User: How does this starting nanobody sit on its target, an Actinomycetes protein from the group "Sortase and related acyltransferases"?

Target: MYVHPDARGRGIARALLEALIDSTEAAGIWTIQSGVFPENTASLALHRGLGFREIGLRERIGRHRGTWRDVVLIERRSRTVGRDA

Nanobody: QVQLVESGGGLVQAGGSLRLACIASGRTFSNATMAWFRQAPGKEREFVAAILAIGGKTYYGESVKGRFTISRDNAKNTVYLQMNRLKPEDTAVYFCAAEIFGISGGTVTILPDFWGQGTQVTVSS

Computed backbone of the complex, before any changes:
Amino acid sequence: MYVHPDARGRGIARALLEALIDSTEAAGIWTIQSGVFPENTASLALHRGLGFREIGLRERIGRHRGTWRDVVLIERRSRTVGRDA
Amino acid sequence: QVQLVESGGGLVQAGGSLRLACIASGRTFSNATMAWFRQAPGKEREFVAAILAIGGKTYYGESVKGRFTISRDNAKNTVYLQMNRLKPEDTAVYFCAAEIFGISGGTVTILPDFWGQGTQVTVSS
């Protein structure tokens, strides 16, 4: 189960996510998937702004620090890689 | 499970150099974006440097750009931080972090982050 914490006030989470997008496309990857806790609205907003869409809520899919947690599954589809000719 | 162990911290005079190492145990980490963060007492954790899993591109925080260099040796499951021209404001606990990716066909899945326990760097004036 994945959570991507953000360094508060520094914008580094955005920079790393942009870099991931760029490097995956350069490597021929056409889909990025991630999970975000529902209450992490800042992370969800960041991902949405970079082209991720919500696929669905996965109820109690994982355990984090002793507690079963819901996770929102999000996904970004490349606009350039993985297209029919 | 991945464990990250930092080493190479210590006391150094201003203007000096240190090289930190972070060794990942339990698995190869070639599919991990590796990063260094630091935290001085009473301050929030600050991004220092990252090296991407895919493509190997490097990124630096503004306060360390030009002075610090991140590199990795996948054969040794180790990431390094070469710190040159150290300043008293570089004093902090330095943490290694890994963002591990599952890669299957044309899809990357971001897995949970892993963090080391940190190594102290102290720069005296």

Reply: Its CDR3 pairs with a target strand: binder G106, V108 and I110 make backbone hydrogen bonds along target W30, T31 and Q33. Binder L52, Y59 and F101 rest against a target helix at A19 and L20. Numbering is sequential along each chain, with no antibody scheme. All structures and binding changes here are computed predictions, not observations.

User: What does G106Y do to the glycine that bonds with target W30 and T31?

Reply: The mutant is a far poorer predicted binder than the start and cannot be placed reliably. A bulky aromatic ring may not suit this part of the loop.

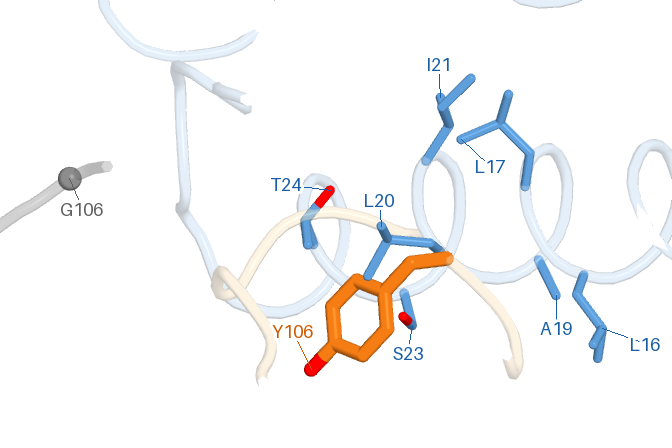
G106Y overlaid on the earlier pose near target L20 and T24, with the old residue gray, the new orange and the target blue. The close-ups each come from a single predicted structure, whose polar contacts are dashed; the text follows the consensus of the predictions, so the two can differ.

User: And I103T, where the isoleucine grazes target I29?

Reply: It underperforms badly in silico, with no dependable binding position. So slight a contact doesn't explain that, though the isoleucine might support the loop's shape.

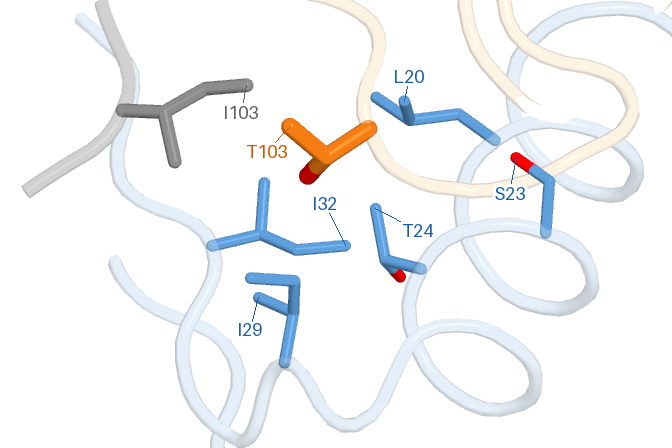
I103T overlaid on the earlier pose, near target T24 and I29.

User: Binder D113 just brushes target Y2. What about D113N?

Reply: Predicted affinity is lower, so the start remains the current lead. The mutant's placement is uncertain, and the contacts offer no clear cause.

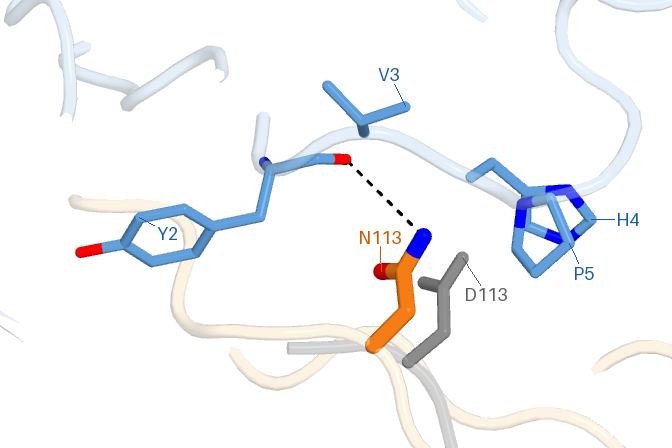
D113N with target Y2, H4 and P5.

User: What about T28I/E99M/G106P/P112G? Binder T28 and E99 have no lasting contacts, G106 bonds to target W30 and T31, and P112 touches target Y2.

Reply: It outperforms the start in silico and becomes the current lead. The binder shifts: M99 meets target I12, which binder F47 leaves, and P106 keeps the backbone bonds while leaning on target W30. Neither I28 nor G112 holds a contact. The new nonpolar contacts may help, but no single mutation can be credited.

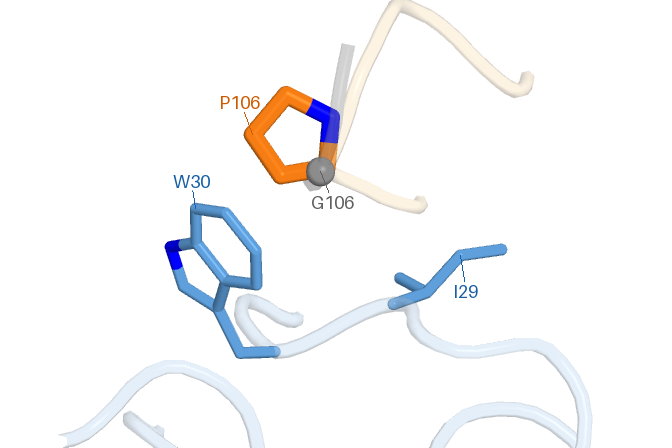
G106P beside target I29 and W30.

User: Binder D113 now lies against target I12. Does D113E matter?

Reply: Predicted affinity is about the same, so it isn't kept. E113 touches and hydrogen-bonds to target Y2, which binder I110 also reaches. These gains may only offset leaving target I12.

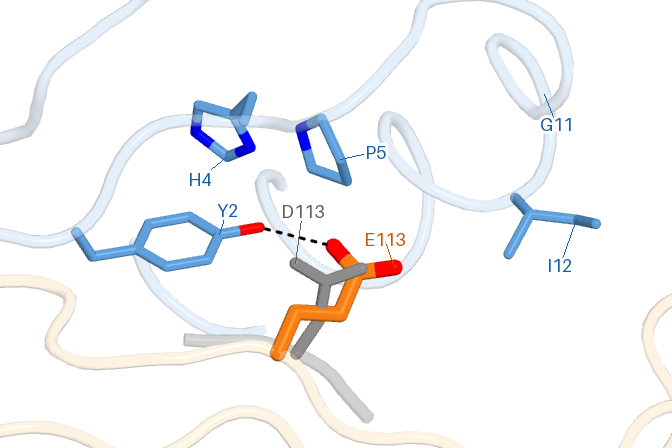
D113E with target Y2 and I12.

User: And D113T, at that same contact?

Reply: It also ties with the current lead in silico. Threonine makes no lasting contact, suggesting that the aspartate's touch on target I12 is dispensable.

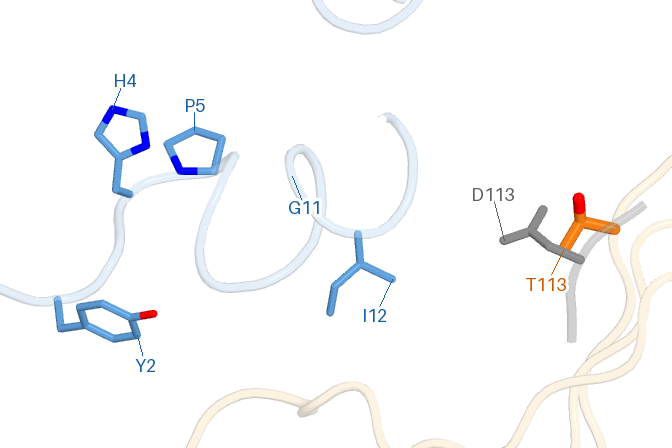
D113T with target Y2 and I12.

User: In CDR2, L52 sits against target A19 and S23. How does L52V fare?

Reply: It is predicted to bind more tightly and is carried forward. V52 keeps only the contact with target S23. The contacts don't explain the gain, though a shorter side chain may fit more easily against the helix.

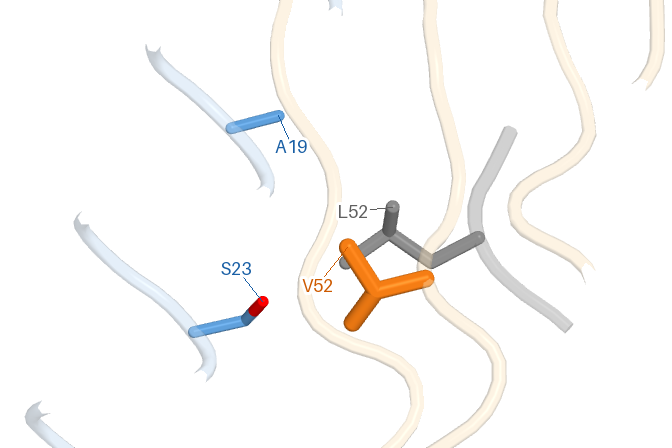
L52V facing target A19 and S23.

User: What of T33N/P106V/T109V/I110S? Binder T33 and T109 skim target L16 and Q33 respectively, and P106 holds target W30 and T31. Binder I110 nestles among target H4, L20, I32 and S34.

Reply: This mutant is far inferior by the score, and its position is unresolved. Small, polar serine probably cannot replace isoleucine's hydrophobic packing, but the other mutations could contribute.

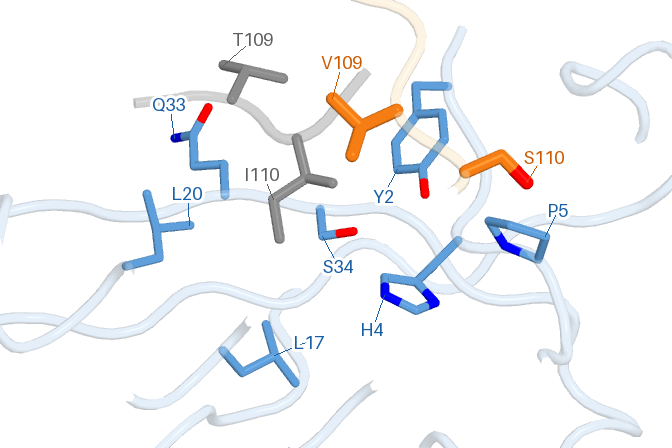
I110S and T109V overlaid on the earlier pose, near target L20, Q33 and S34.

User: And M99W/I103Y/P106W/I110L? Binder M99 now contacts target L16, I103 grazes target I29, and P106 and I110 pair along target W30 to Q33.

Reply: Predicted binding is much weaker, with no trustworthy arrangement. The added aromatics may crowd the interface, or leucine may fit poorly at 110; the effects can't be separated.

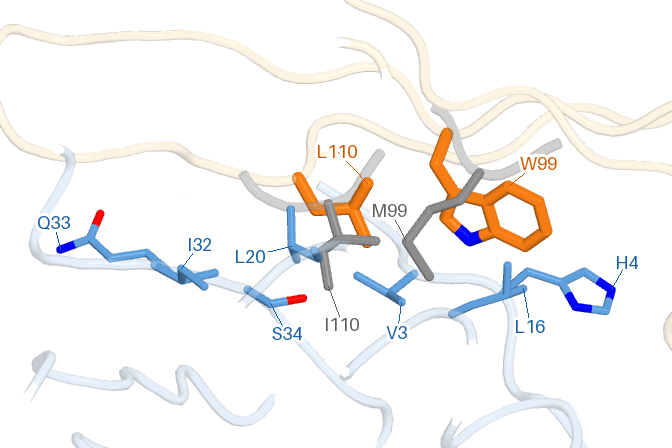
I110L and M99W with target L16, L20 and I32.

User: What if P106N alone replaces the proline lying against target W30?

Reply: Predicted affinity is essentially unchanged, and proline stays. N106 keeps that contact and the backbone bonds to target W30 and T31, so the proline ring appears unnecessary for them.

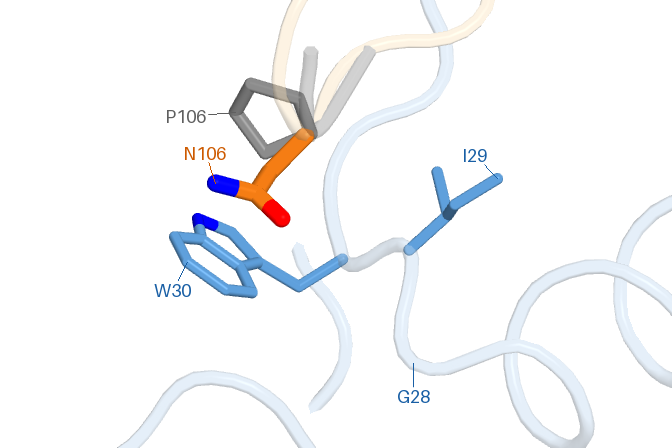
P106N beside target G28, I29 and W30.

User: In CDR1, T33 only just reaches target L16. What does T33V do?

Reply: It gives a better predicted binder, which becomes the current lead. V33 settles against target L16 and L20, and binder Y59 gains a hydrogen bond to target S23. Valine trades threonine's hydroxyl for a methyl at similar size, which likely suits these leucines.

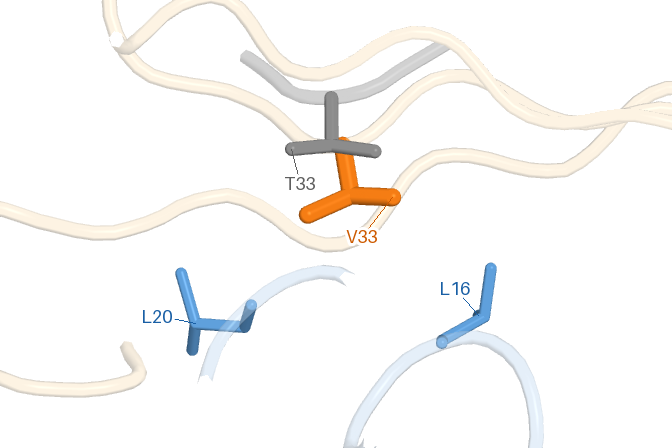
T33V facing target L16 and L20.

User: Binder I100 has no persistent contact with the target. What about I100L?

Reply: It is level with the current lead by the score and isn't adopted. Leucine doesn't engage the target either, which probably makes the swap neutral.

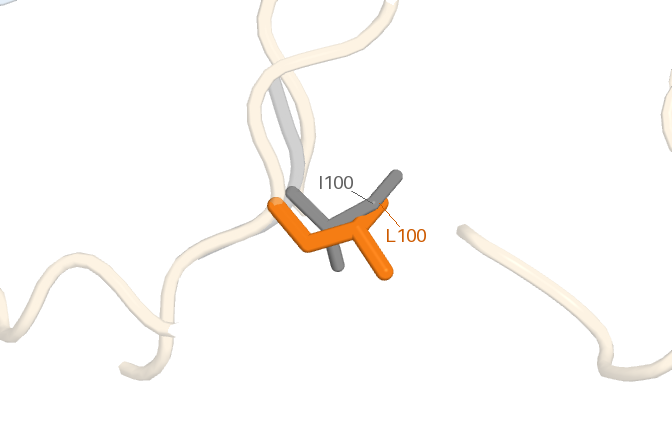
I100L, with no target residue near enough to draw.

User: How about I54N/P106H/V108L/D113M? Binder I54 touches target S23, P106 meets target W30, and V108 contacts target L20, T24 and I29. Binder D113 skims target P5 and R10 to I12.

Reply: It underperforms by a wide margin in silico. N54 loses its contact, and L108 keeps target L20 but trades T24 and I29 for I32. Binder Y59 loses packing with target D22 and its bond to S23, while binder M99 leaves target L20. The backbone pairing survives, H106 bonds to target G28's backbone, M113 reaches target P5 and L16, and binder A35 also meets that leucine. The losses along the helix plausibly outweigh these gains, though no mutation is isolated.

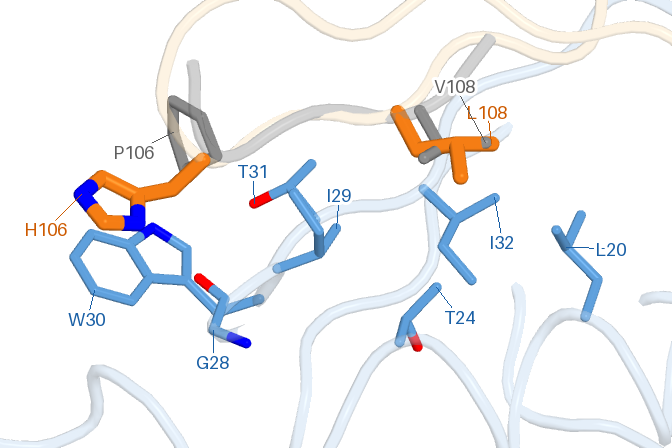
V108L and P106H with target L20, T24, G28 and W30.

User: And V33L/K57R/P106D/T109H? Binder V33 contacts target L16 and L20, K57 forms a salt bridge with target D22, P106 rests on target W30, and T109 brushes target Q33.

Reply: This one is predicted to bind more weakly. The mutated positions keep their partners, while L33 adds target A19, R57 adds target S23 and A26, and H109 hydrogen-bonds to target Q33. However, binder V52 loses target A19, which it touches in the current lead, and I54's contact and Y59's bond with target S23 disappear. Larger side chains may be displacing useful neighbors.

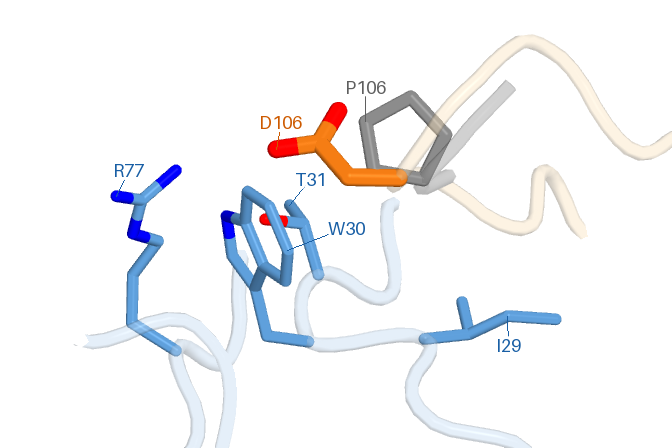
P106D near target I29, W30, T31 and R77.

User: What happens with G105I/P106F/I110S/D113V? Binder G105 grazes target I29, P106 holds target W30, I110 contacts target L20, I32 and S34, and D113 skims the target loop around G11.

Reply: Predicted affinity is far lower, and no reliable placement emerges. Serine at 110 is again a suspect, as is an aromatic at 106, but neither is tested alone here.

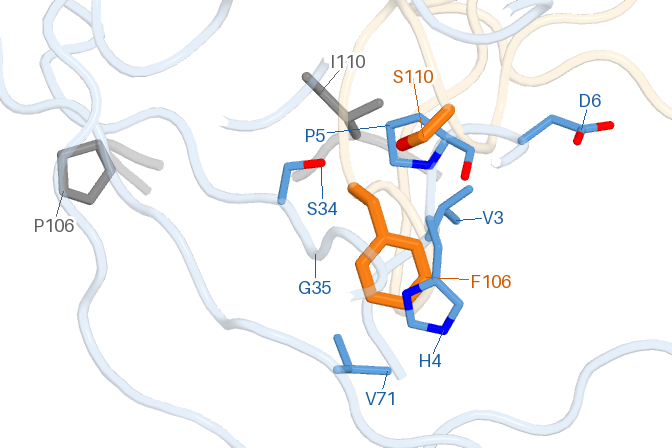
I110S and P106F overlaid on the earlier pose, near target H4, P5 and S34.

User: What about V33I/Y59M/V108T/I110Q? Binder V33 meets target L16 and L20, Y59 bonds to target D22 and S23, and V108 and I110 grip the target strand and L20.

Reply: It is a much poorer predicted binder and sits differently. I33 retains both leucines and M59 moves to target A15 and L16, but T108 and Q110 lose their hold, backbone bonds included. Polar side chains there may undo the strand pairing, although losing tyrosine's bonds could also matter.

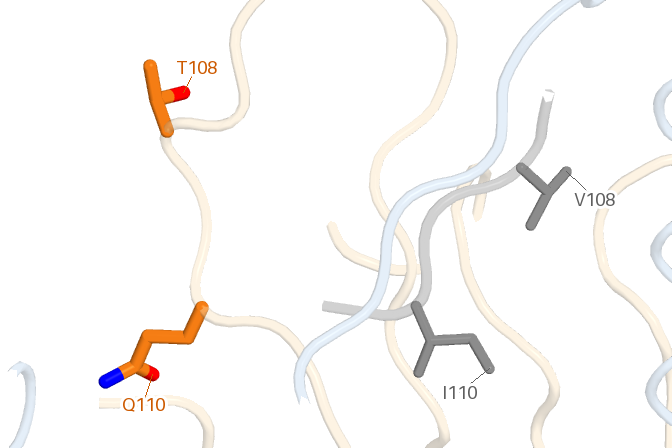
I110Q and V108T, with the old binder overlaid on the new pose and no target residue near enough to draw.

User: Which design comes out best overall?

Reply: The current lead, T28I/T33V/L52V/E99M/G106P/P112G, which far outperforms the start in silico and has a confidently predicted interface.

Its sequence: QVQLVESGGGLVQAGGSLRLACIASGRIFSNAVMAWFRQAPGKEREFVAAIVAIGGKTYYGESVKGRFTISRDNAKNTVYLQMNRLKPEDTAVYFCAAMIFGISGPTVTILGDFWGQGTQVTVSS

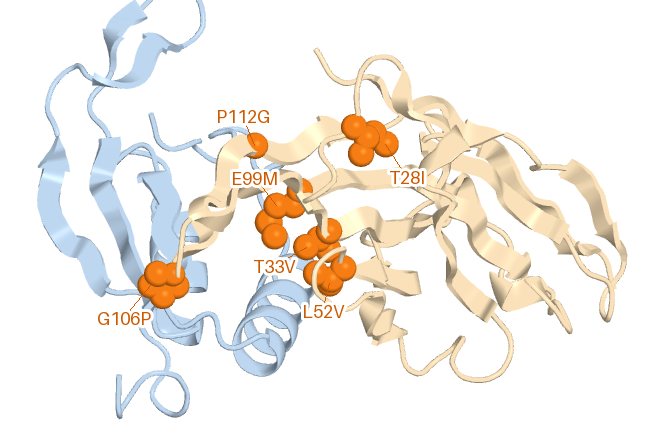
The whole final complex, with the target pale blue, the binder pale orange and side chains that differ from the start as orange spheres.

User: So what does this target want from a binder?

Reply: The predictions favor a CDR3 whose backbone pairs with target W30, T31 and Q33, with branched hydrophobic V108 and I110 facing target L20 and its neighbors. Proline or asparagine serves at binder 106.

Along the target helix, they favor compact valines at binder 33 and 52, the only gains traced to single mutations. Binder V33, M99 and F101 cover the patch formed by target L16 and L20. At the polar edge, binder K57 pairs its charge with target D22, and binder Y59 hydrogen-bonds to target D22 and S23.

They disfavor tyrosine at binder 106, threonine at 103 and asparagine at 113, at least in the starting design. Less certainly, because the mutations come in groups, they disfavor polar residues at 108 and 110, and extra bulk that adds contacts at the expense of existing ones on the helix.